Researcher: A tryptophan sits among the helices of this site on Cmr5, a bacterial protein of the CRISPR type III-B/RAMP module, and a three-helix minibinder is modelled against it.

The target sequence is MASVSFQQTKEQQRAKAAWADVQAVDRKSPEVKRKYRGLVLKLPVMILTNGLGQALAFLKSKGKGDADDPHEIVYAHLQNWLFREIRWTGASQPTLIERVFNTTSETYRQATTEALSYLHWLRRFAEAVLPEPEEE

The starting binder is DEEDEEEDEFDAFIKSHSGPLFQIVDKFMDRLIKVFKKTKNKEAFDKLLEILLKLLGTGKLDEELVKEFEEALKEMQ

Structure prediction before any mutation:
Amino acid sequence: MASVSFQQTKEQQRAKAAWADVQAVDRKSPEVKRKYRGLVLKLPVMILTNGLGQALAFLKSKGKGDADDPHEIVYAHLQNWLFREIRWTGASQPTLIERVFNTTSETYRQATTEALSYLHWLRRFAEAVLPEPEEE
Amino acid sequence: DEEDEEEDEFDAFIKSHSGPLFQIVDKFMDRLIKVFKKTKNKEAFDKLLEILLKLLGTGKLDEELVKEFEEALKEMQ
Repeated sequence: MASVSFQQTKEQQRAKAAWADVQAVDRKSPEVKRKYRGLVLKLPVMILTNGLGQALAFLKSKGKGDADDPHEIVYAHLQNWLFREIRWTGASQPTLIERVFNTTSETYRQATTEALSYLHWLRRFAEAVLPEPEEE
Repeated sequence: DEEDEEEDEFDAFIKSHSGPLFQIVDKFMDRLIKVFKKTKNKEAFDKLLEILLKLLGTGKLDEELVKEFEEALKEMQ
């Protein structure tokens, strides 16, 4: 039976991945850092209220495919983590948003919970090291 | 305006989907972040964060790691 050590390893992995991702953002311009911080603070509630699919659509709509845009950066961080952690069923789709809209209800729920658990650490680390919008 | 002062829906989600060790470590994380914002001591922050990550990995409230964290946090301040 999967044990407490399995759960511990997963949470530690989430935290380590999130820390690395925030550190990469910490090397970006102040504007990118501030907007990224604002997004990761808001995104978890957006997911809980509107669903993972709607949150991803929001990010893509605002980022408009610009890899340097904070919305696209957040999207990429979620994509990299969820591609690693979720066993996606159905046709192999190249992007996270395509997978989310084409997967089973069970996989969708798993991806949503995993996204929220990962975002907990992103939110904590962003609060720690990225600049606040009000400081300006 | 006052809505931002209440426990948000996400904090409630985390509490309901986490165990007591995770919640204790999360509180230690709060304190670490607060001290880091005052001191800006990144080297100490990285060291303390590693201790908290070790706690998460052990699956229990390891008394030696907690003591190590508390001592290092005092030195950081």

Modeller: That is the target's Trp19, which lies with Phe125 beneath the binder's third helix. The second helix crosses the target's Trp121 and Arg124, and the first covers Leu48 and Leu116. All structures and binding outcomes here are computational estimates, and none has been measured.

Researcher: With the starting binder as the current lead, what do p.Met29Asn and p.Lys37Gly do in its second helix?

Modeller: They rank far worse, and the complex cannot be placed reliably. Met29 originally rests on the target's Phe125, while Lys37 bonds to its Glu127 backbone and Glu132. Losing either the hydrophobic contact or the polar links could be responsible.

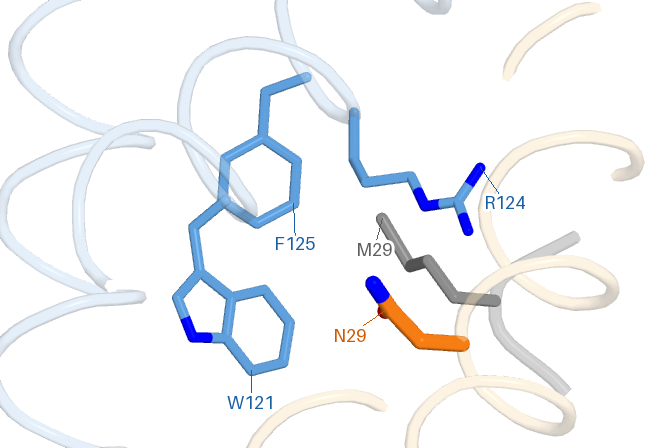
The p.Met29Asn site near target Trp121, Arg124 and Phe125, with the old side chain gray, the new one orange and target residues blue. Each close-up shows one of several predicted models, with close polar atoms joined by dashes; the description keeps to bonds found in a majority of the models.

Researcher: What about p.Phe10Leu with p.Lys37Pro?

Modeller: This mutant is a much poorer predicted binder, also without a dependable pose. In the lead, first-helix Phe10 lies among the target's Pro44, Leu48, Leu116, Leu119, His120 and Arg123. Leucine offers less surface and proline can disrupt a helix, but their effects are not separated.

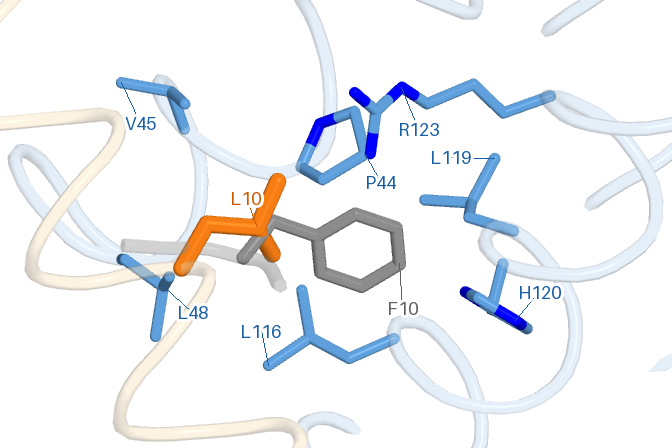
The p.Phe10Leu substitution near target Pro44, Leu48 and Leu116.

Researcher: And p.Phe10Ala with p.Phe22Ala?

Modeller: The ranking is about unchanged, so the lead stays. Ala10 keeps only the target's Pro44, and second-helix Ala22 keeps Glu11 while losing His120 and Trp121. The contacts do not explain why so much lost packing is tolerated.

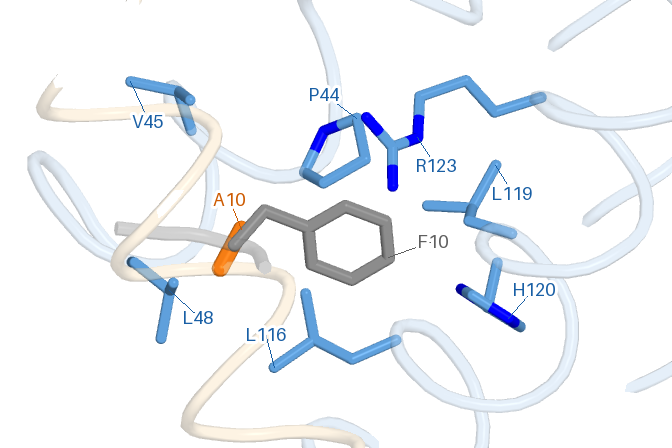
The p.Phe10Ala substitution near target Pro44, His120 and Arg123.

Researcher: How does p.Phe10Asp fare alone?

Modeller: It is predicted to impair binding severely, and no trustworthy pose emerges. A short carboxylate is probably costly to bury among the target's leucines, even with Arg123 nearby.

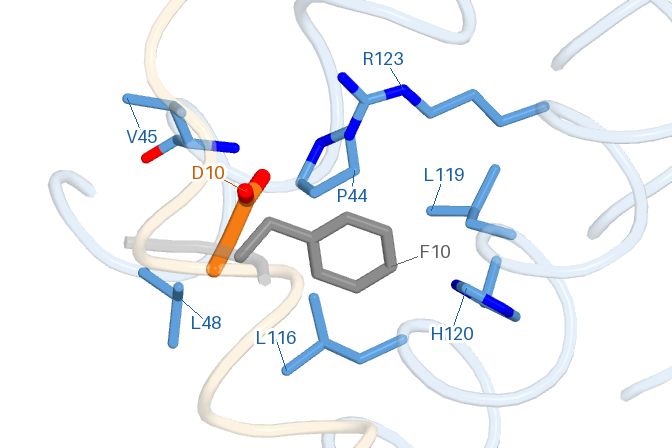
The p.Phe10Asp substitution near target Leu48, Leu116 and Arg123.

Researcher: Elsewhere in the first helix, what of p.Glu9Asp and p.Phe13Val?

Modeller: The pair ranks worse. Asp9 only grazes the target's Leu48, on which Glu9 rests. Val13 keeps Leu48 but gives up Thr113 and Leu116. Both side chains are shorter, so reduced reach is a plausible cause.

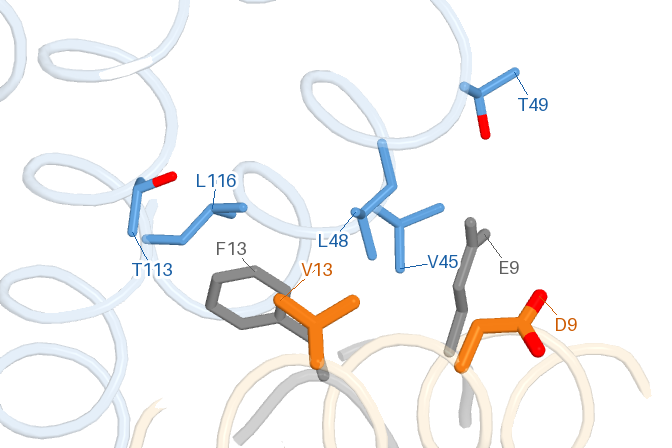
The p.Phe13Val and p.Glu9Asp substitutions near target Leu48, Thr113 and Leu116.

Researcher: What happens with p.Glu2Phe and p.Asp46Glu?

Modeller: They are predicted to improve binding, and both enter the current lead. Position 2, in the opening loop, has no lasting target contact either way. In the third helix, Glu46 lies against the target's Trp19, which Asp46 scarcely reaches. The extra methylene may help, though the pairing leaves credit uncertain.

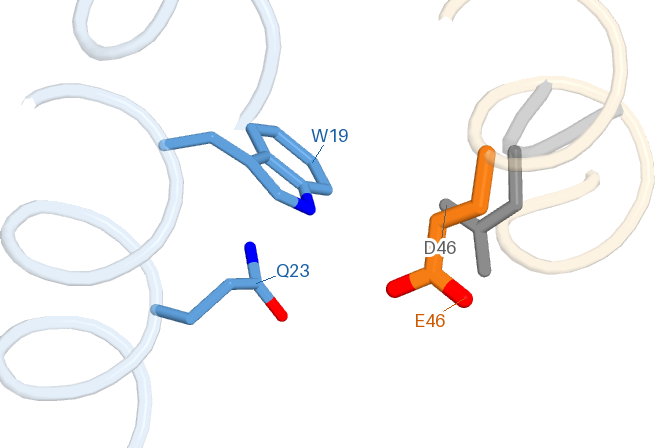
The p.Asp46Glu substitution near target Trp19 and Gln23.

Researcher: On that lead, how do p.His17Glu and p.Phe45His compare?

Modeller: They rank much worse. First-helix Glu17 settles against the target's Thr113, but third-helix His45 loses the hold of Phe45 on Trp19 and Phe125. The binder's Glu46 also leaves Trp19, and its Lys42 loses a hydrogen bond to the target's Gln23. A smaller, more polar ring may suit this aromatic patch poorly.

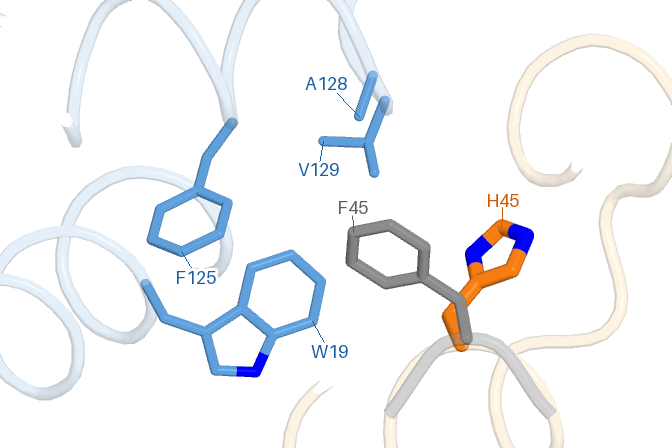
The p.Phe45His substitution near target Trp19 and Phe125.

Researcher: What about p.Glu7Gln with p.Met29Asp?

Modeller: Predicted binding is greatly impaired, with no reliable pose. In the lead, loop residue Glu7 pairs with the target's Arg123, and Met29 touches Trp121 and Phe125. As with asparagine, a short polar group at 29 probably suits those rings badly, although neither is tested alone.

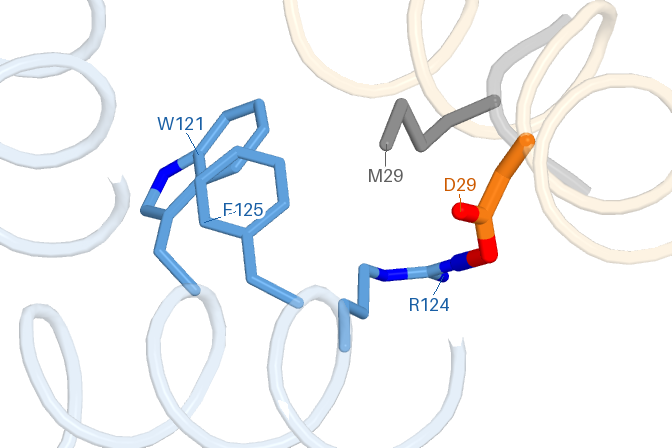
The p.Met29Asp substitution near target Trp121, Arg124 and Phe125.

Researcher: And p.Leu53Phe, in the third helix?

Modeller: This is a better predicted binder and becomes the current lead. Phe53 retains the backbone hydrogen bond to the target's Gln12 and the packing on Ala15 and Lys16, then adds Trp19 and Phe125. The broader ring seems to fill this aromatic corner more fully, although some neighbouring contacts shift.

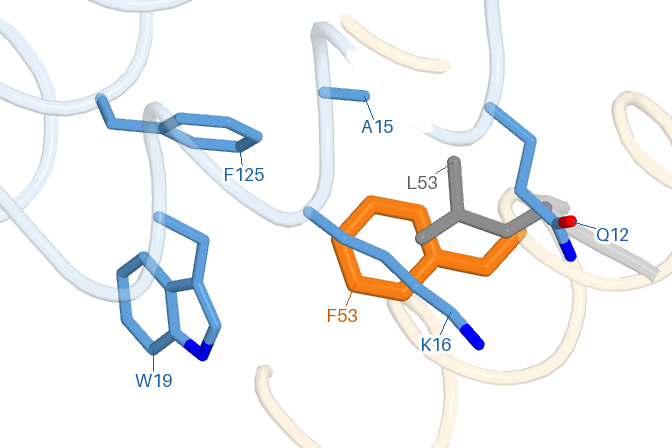
The p.Leu53Phe substitution near target Ala15, Lys16, Trp19 and Phe125.

Researcher: What does p.Phe13Trp do?

Modeller: It ranks better and is carried forward. In this lead Phe13 touches the target's Thr113 and Leu116, and Trp13 reaches Leu48 as well. The indole plausibly covers more hydrophobic surface. Meanwhile the binder's Asp11 replaces Glu7 as the partner of the target's Arg123.

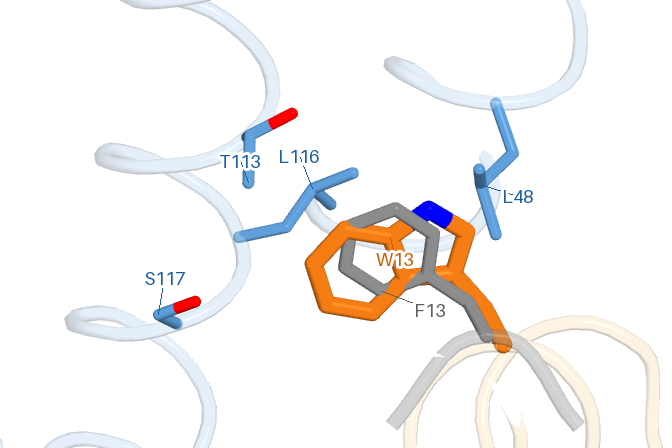
The p.Phe13Trp substitution near target Leu48, Thr113 and Leu116.

Researcher: Back in the third helix, how is p.Leu49Glu?

Modeller: It is predicted to impair binding. Leu49 nestles against the target's Trp19 and Phe125, whereas Glu49 merely brushes Ala15 and Phe125. A charged group is probably a poor replacement for hydrocarbon beside those rings.

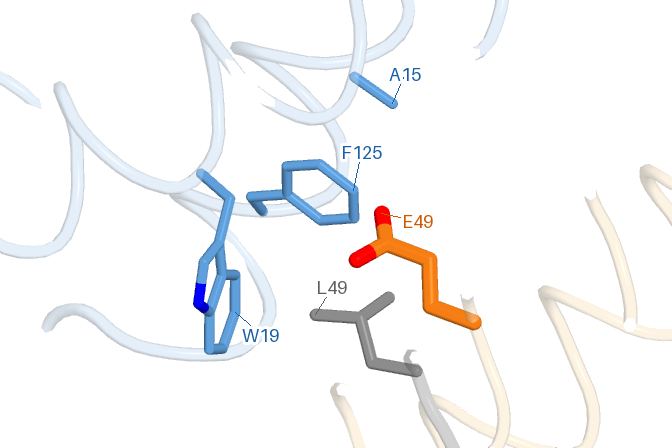
The p.Leu49Glu substitution near target Ala15, Trp19 and Phe125.

Researcher: What comes of p.Leu21Phe with p.Phe53Gly?

Modeller: The mutant ranks far worse. Second-helix Phe21 loses the contact Leu21 makes with the target's Gln8. Gly53 keeps the backbone bond to Gln12 but none of the packing on Ala15, Lys16, Trp19 or Phe125. Emptying that corner and loosening the helix are likely costs, though position 21 may contribute.

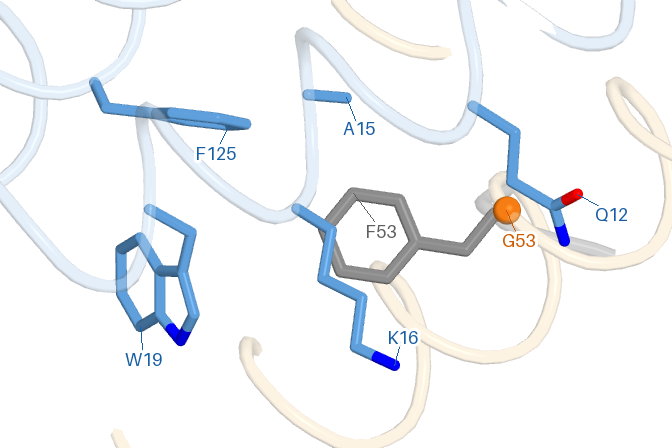
The p.Phe53Gly substitution near target Gln12, Trp19 and Phe125.

Researcher: How about p.Leu49Tyr?

Modeller: It makes a poorer predicted binder. Tyr49 keeps the target's Trp19 but loses Phe125, and the binder's Phe45 comes off Ala128. Taken with the glutamate, this suggests that 49 suits a compact nonpolar side chain touching both rings.

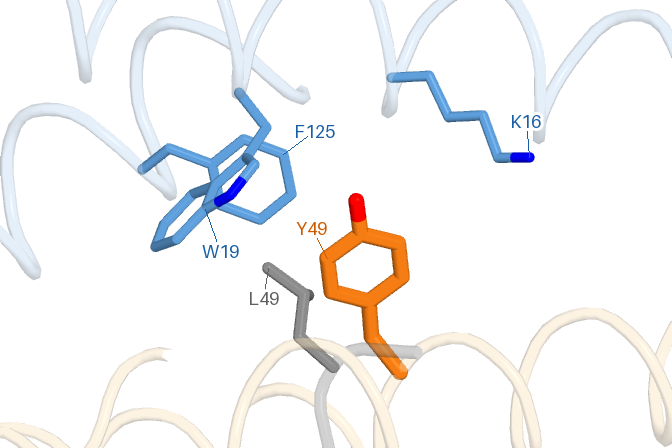
The p.Leu49Tyr substitution near target Lys16, Trp19 and Phe125.

Researcher: And p.Phe10Tyr together with p.Glu46Trp?

Modeller: They rank worse. Tyr10 preserves the packing of Phe10 and adds hydrogen bonds to the backbone of the target's Leu116 and His120. Trp46 keeps Trp19 and adds Gln23. The binder's Asp11 hands the target's Arg123 back to Glu7, but the contacts give no clear reason for the decline.

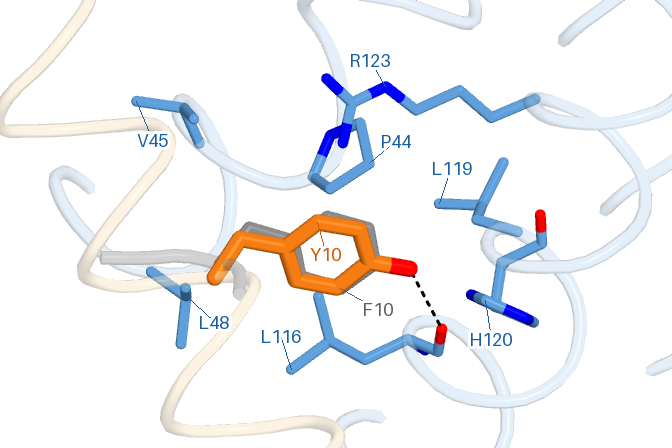
The p.Phe10Tyr substitution near target Leu116, His120 and Arg123.

Researcher: What of p.Phe10Glu with p.His17Arg?

Modeller: These are predicted to impair binding. Glu10 forms a salt bridge with the target's Arg123 and keeps Pro44, but loses Leu48, Leu116 and His120. Neither residue at 17 holds a steady target contact. As with aspartate, charge seems ill suited to this largely nonpolar pocket, though Arg17 cannot be cleared.

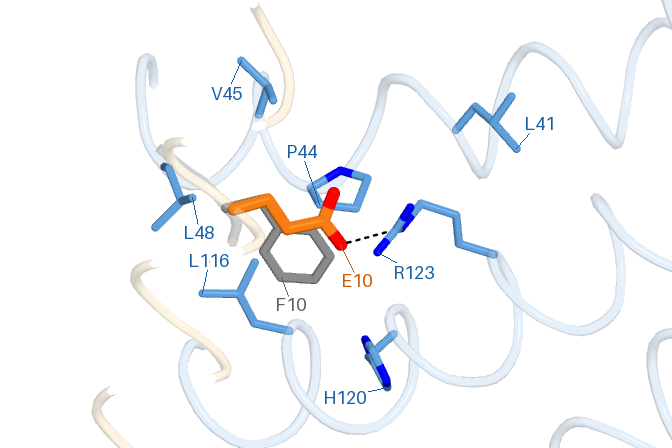
The p.Phe10Glu substitution near target Pro44, Leu48 and Arg123.

Researcher: How do p.Asp30Ile and p.Gly59Gln fare?

Modeller: The mutant ranks better, and both substitutions join the current lead. Second-helix Ile30 trades a salt bridge with the target's Arg124 for packing against it, and the binder's Met29 gains Trp121 and Arg124. Loop residue Gln59 has no stable contact, where glycine skims the target's Gln8. Covering the arginine's hydrocarbon stem may help, but neither change is isolated.

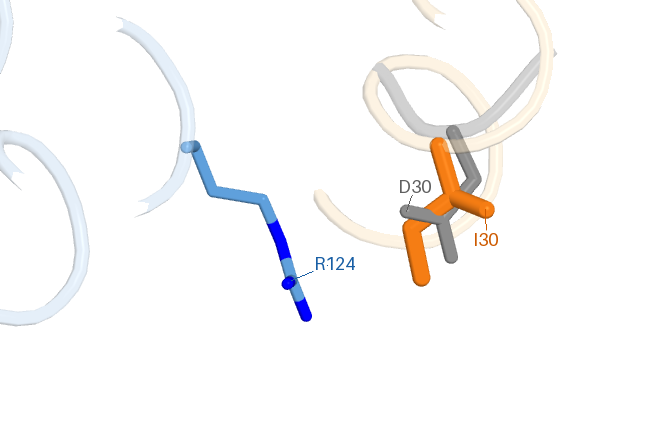
The p.Asp30Ile substitution near target Arg124.

Researcher: What does p.Phe10Ile do on that lead?

Modeller: It is a poorer predicted binder. Ile10 keeps the target's Pro44 and loses Leu48, Leu116, His120 and Arg123. Lost packing alone is an incomplete explanation, since alanine is tolerated alongside Ala22 in the starting binder. The branched shape may fit awkwardly, or the different background may matter.

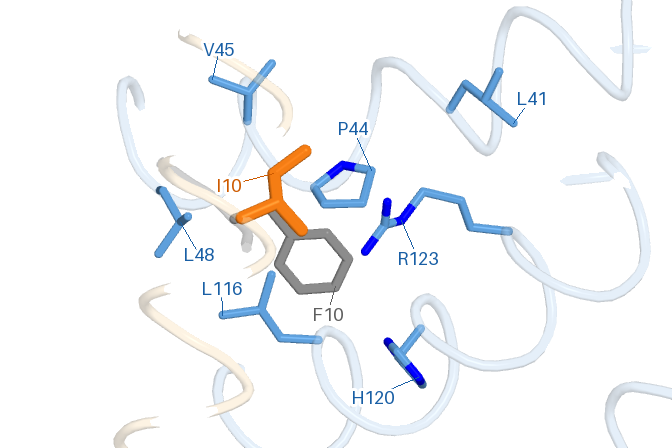
The p.Phe10Ile substitution near target Pro44, Leu48 and Leu116.

Researcher: And p.Leu56Arg with p.Asp62Asn?

Modeller: That pair ranks far worse. Third-helix Leu56 lies against the target's Gln12 and Trp121, with a backbone hydrogen bond to Thr9. Arg56 loses these and touches Glu11 instead. Loop position 62 stays clear of the target in both forms, so losing the nonpolar cover on Trp121 is the likelier cause.

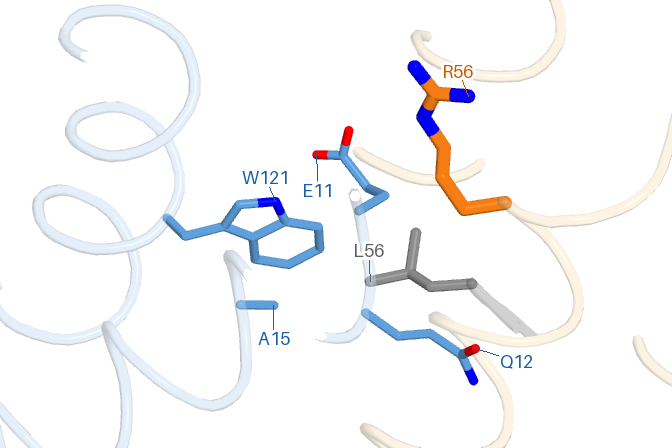
The p.Leu56Arg substitution near target Glu11, Gln12 and Trp121.

Researcher: Which design is best overall?

Modeller: The one carrying p.Glu2Phe, p.Phe13Trp, p.Asp30Ile, p.Asp46Glu, p.Leu53Phe and p.Gly59Gln. It ranks far better than the start, with a confidently predicted interface.

Its sequence is DFEDEEEDEFDAWIKSHSGPLFQIVDKFMIRLIKVFKKTKNKEAFEKLLEILFKLLGTQKLDEELVKEFEEALKEMQ

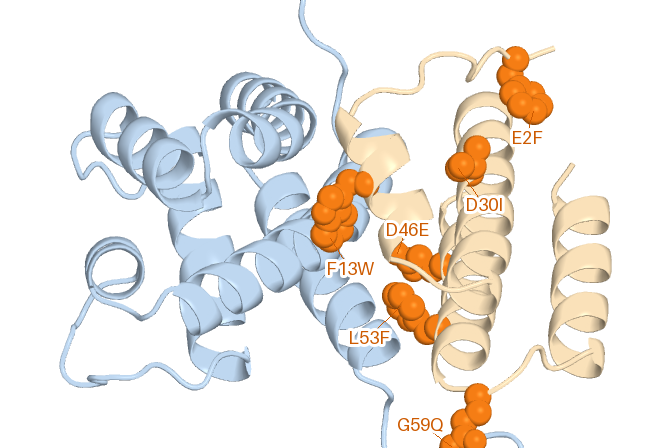
The final complex, with the target pale blue, the binder pale orange and side chains that differ from the start as orange spheres.

Researcher: So what does this target want from a binder?

Modeller: The predictions favor well-fitted hydrophobic cover. The clearest gains are binder Trp13, across the target's Leu48, Thr113 and Leu116, and binder Phe53, against its Trp19 and Phe125. That aromatic patch also favors the binder's Leu49 and, on evidence from paired substitutions, Phe45, with Met29 and Leu56 covering the target's Trp121. Nothing tried at binder position 10 beats phenylalanine, though the alanine pair shows it is not indispensable.

Polar links remain around this core, with binder Asp11, Asp26 and Lys37 meeting target Arg123, Arg124 and Glu132, respectively. The binder's Ile30 and Glu46 look useful, but each arrives with another change. The predictions argue against charge at binder positions 10 and 49, tyrosine at 49 and, less certainly, polar groups at 29, 45 and 56 or small side chains at 13 and 53.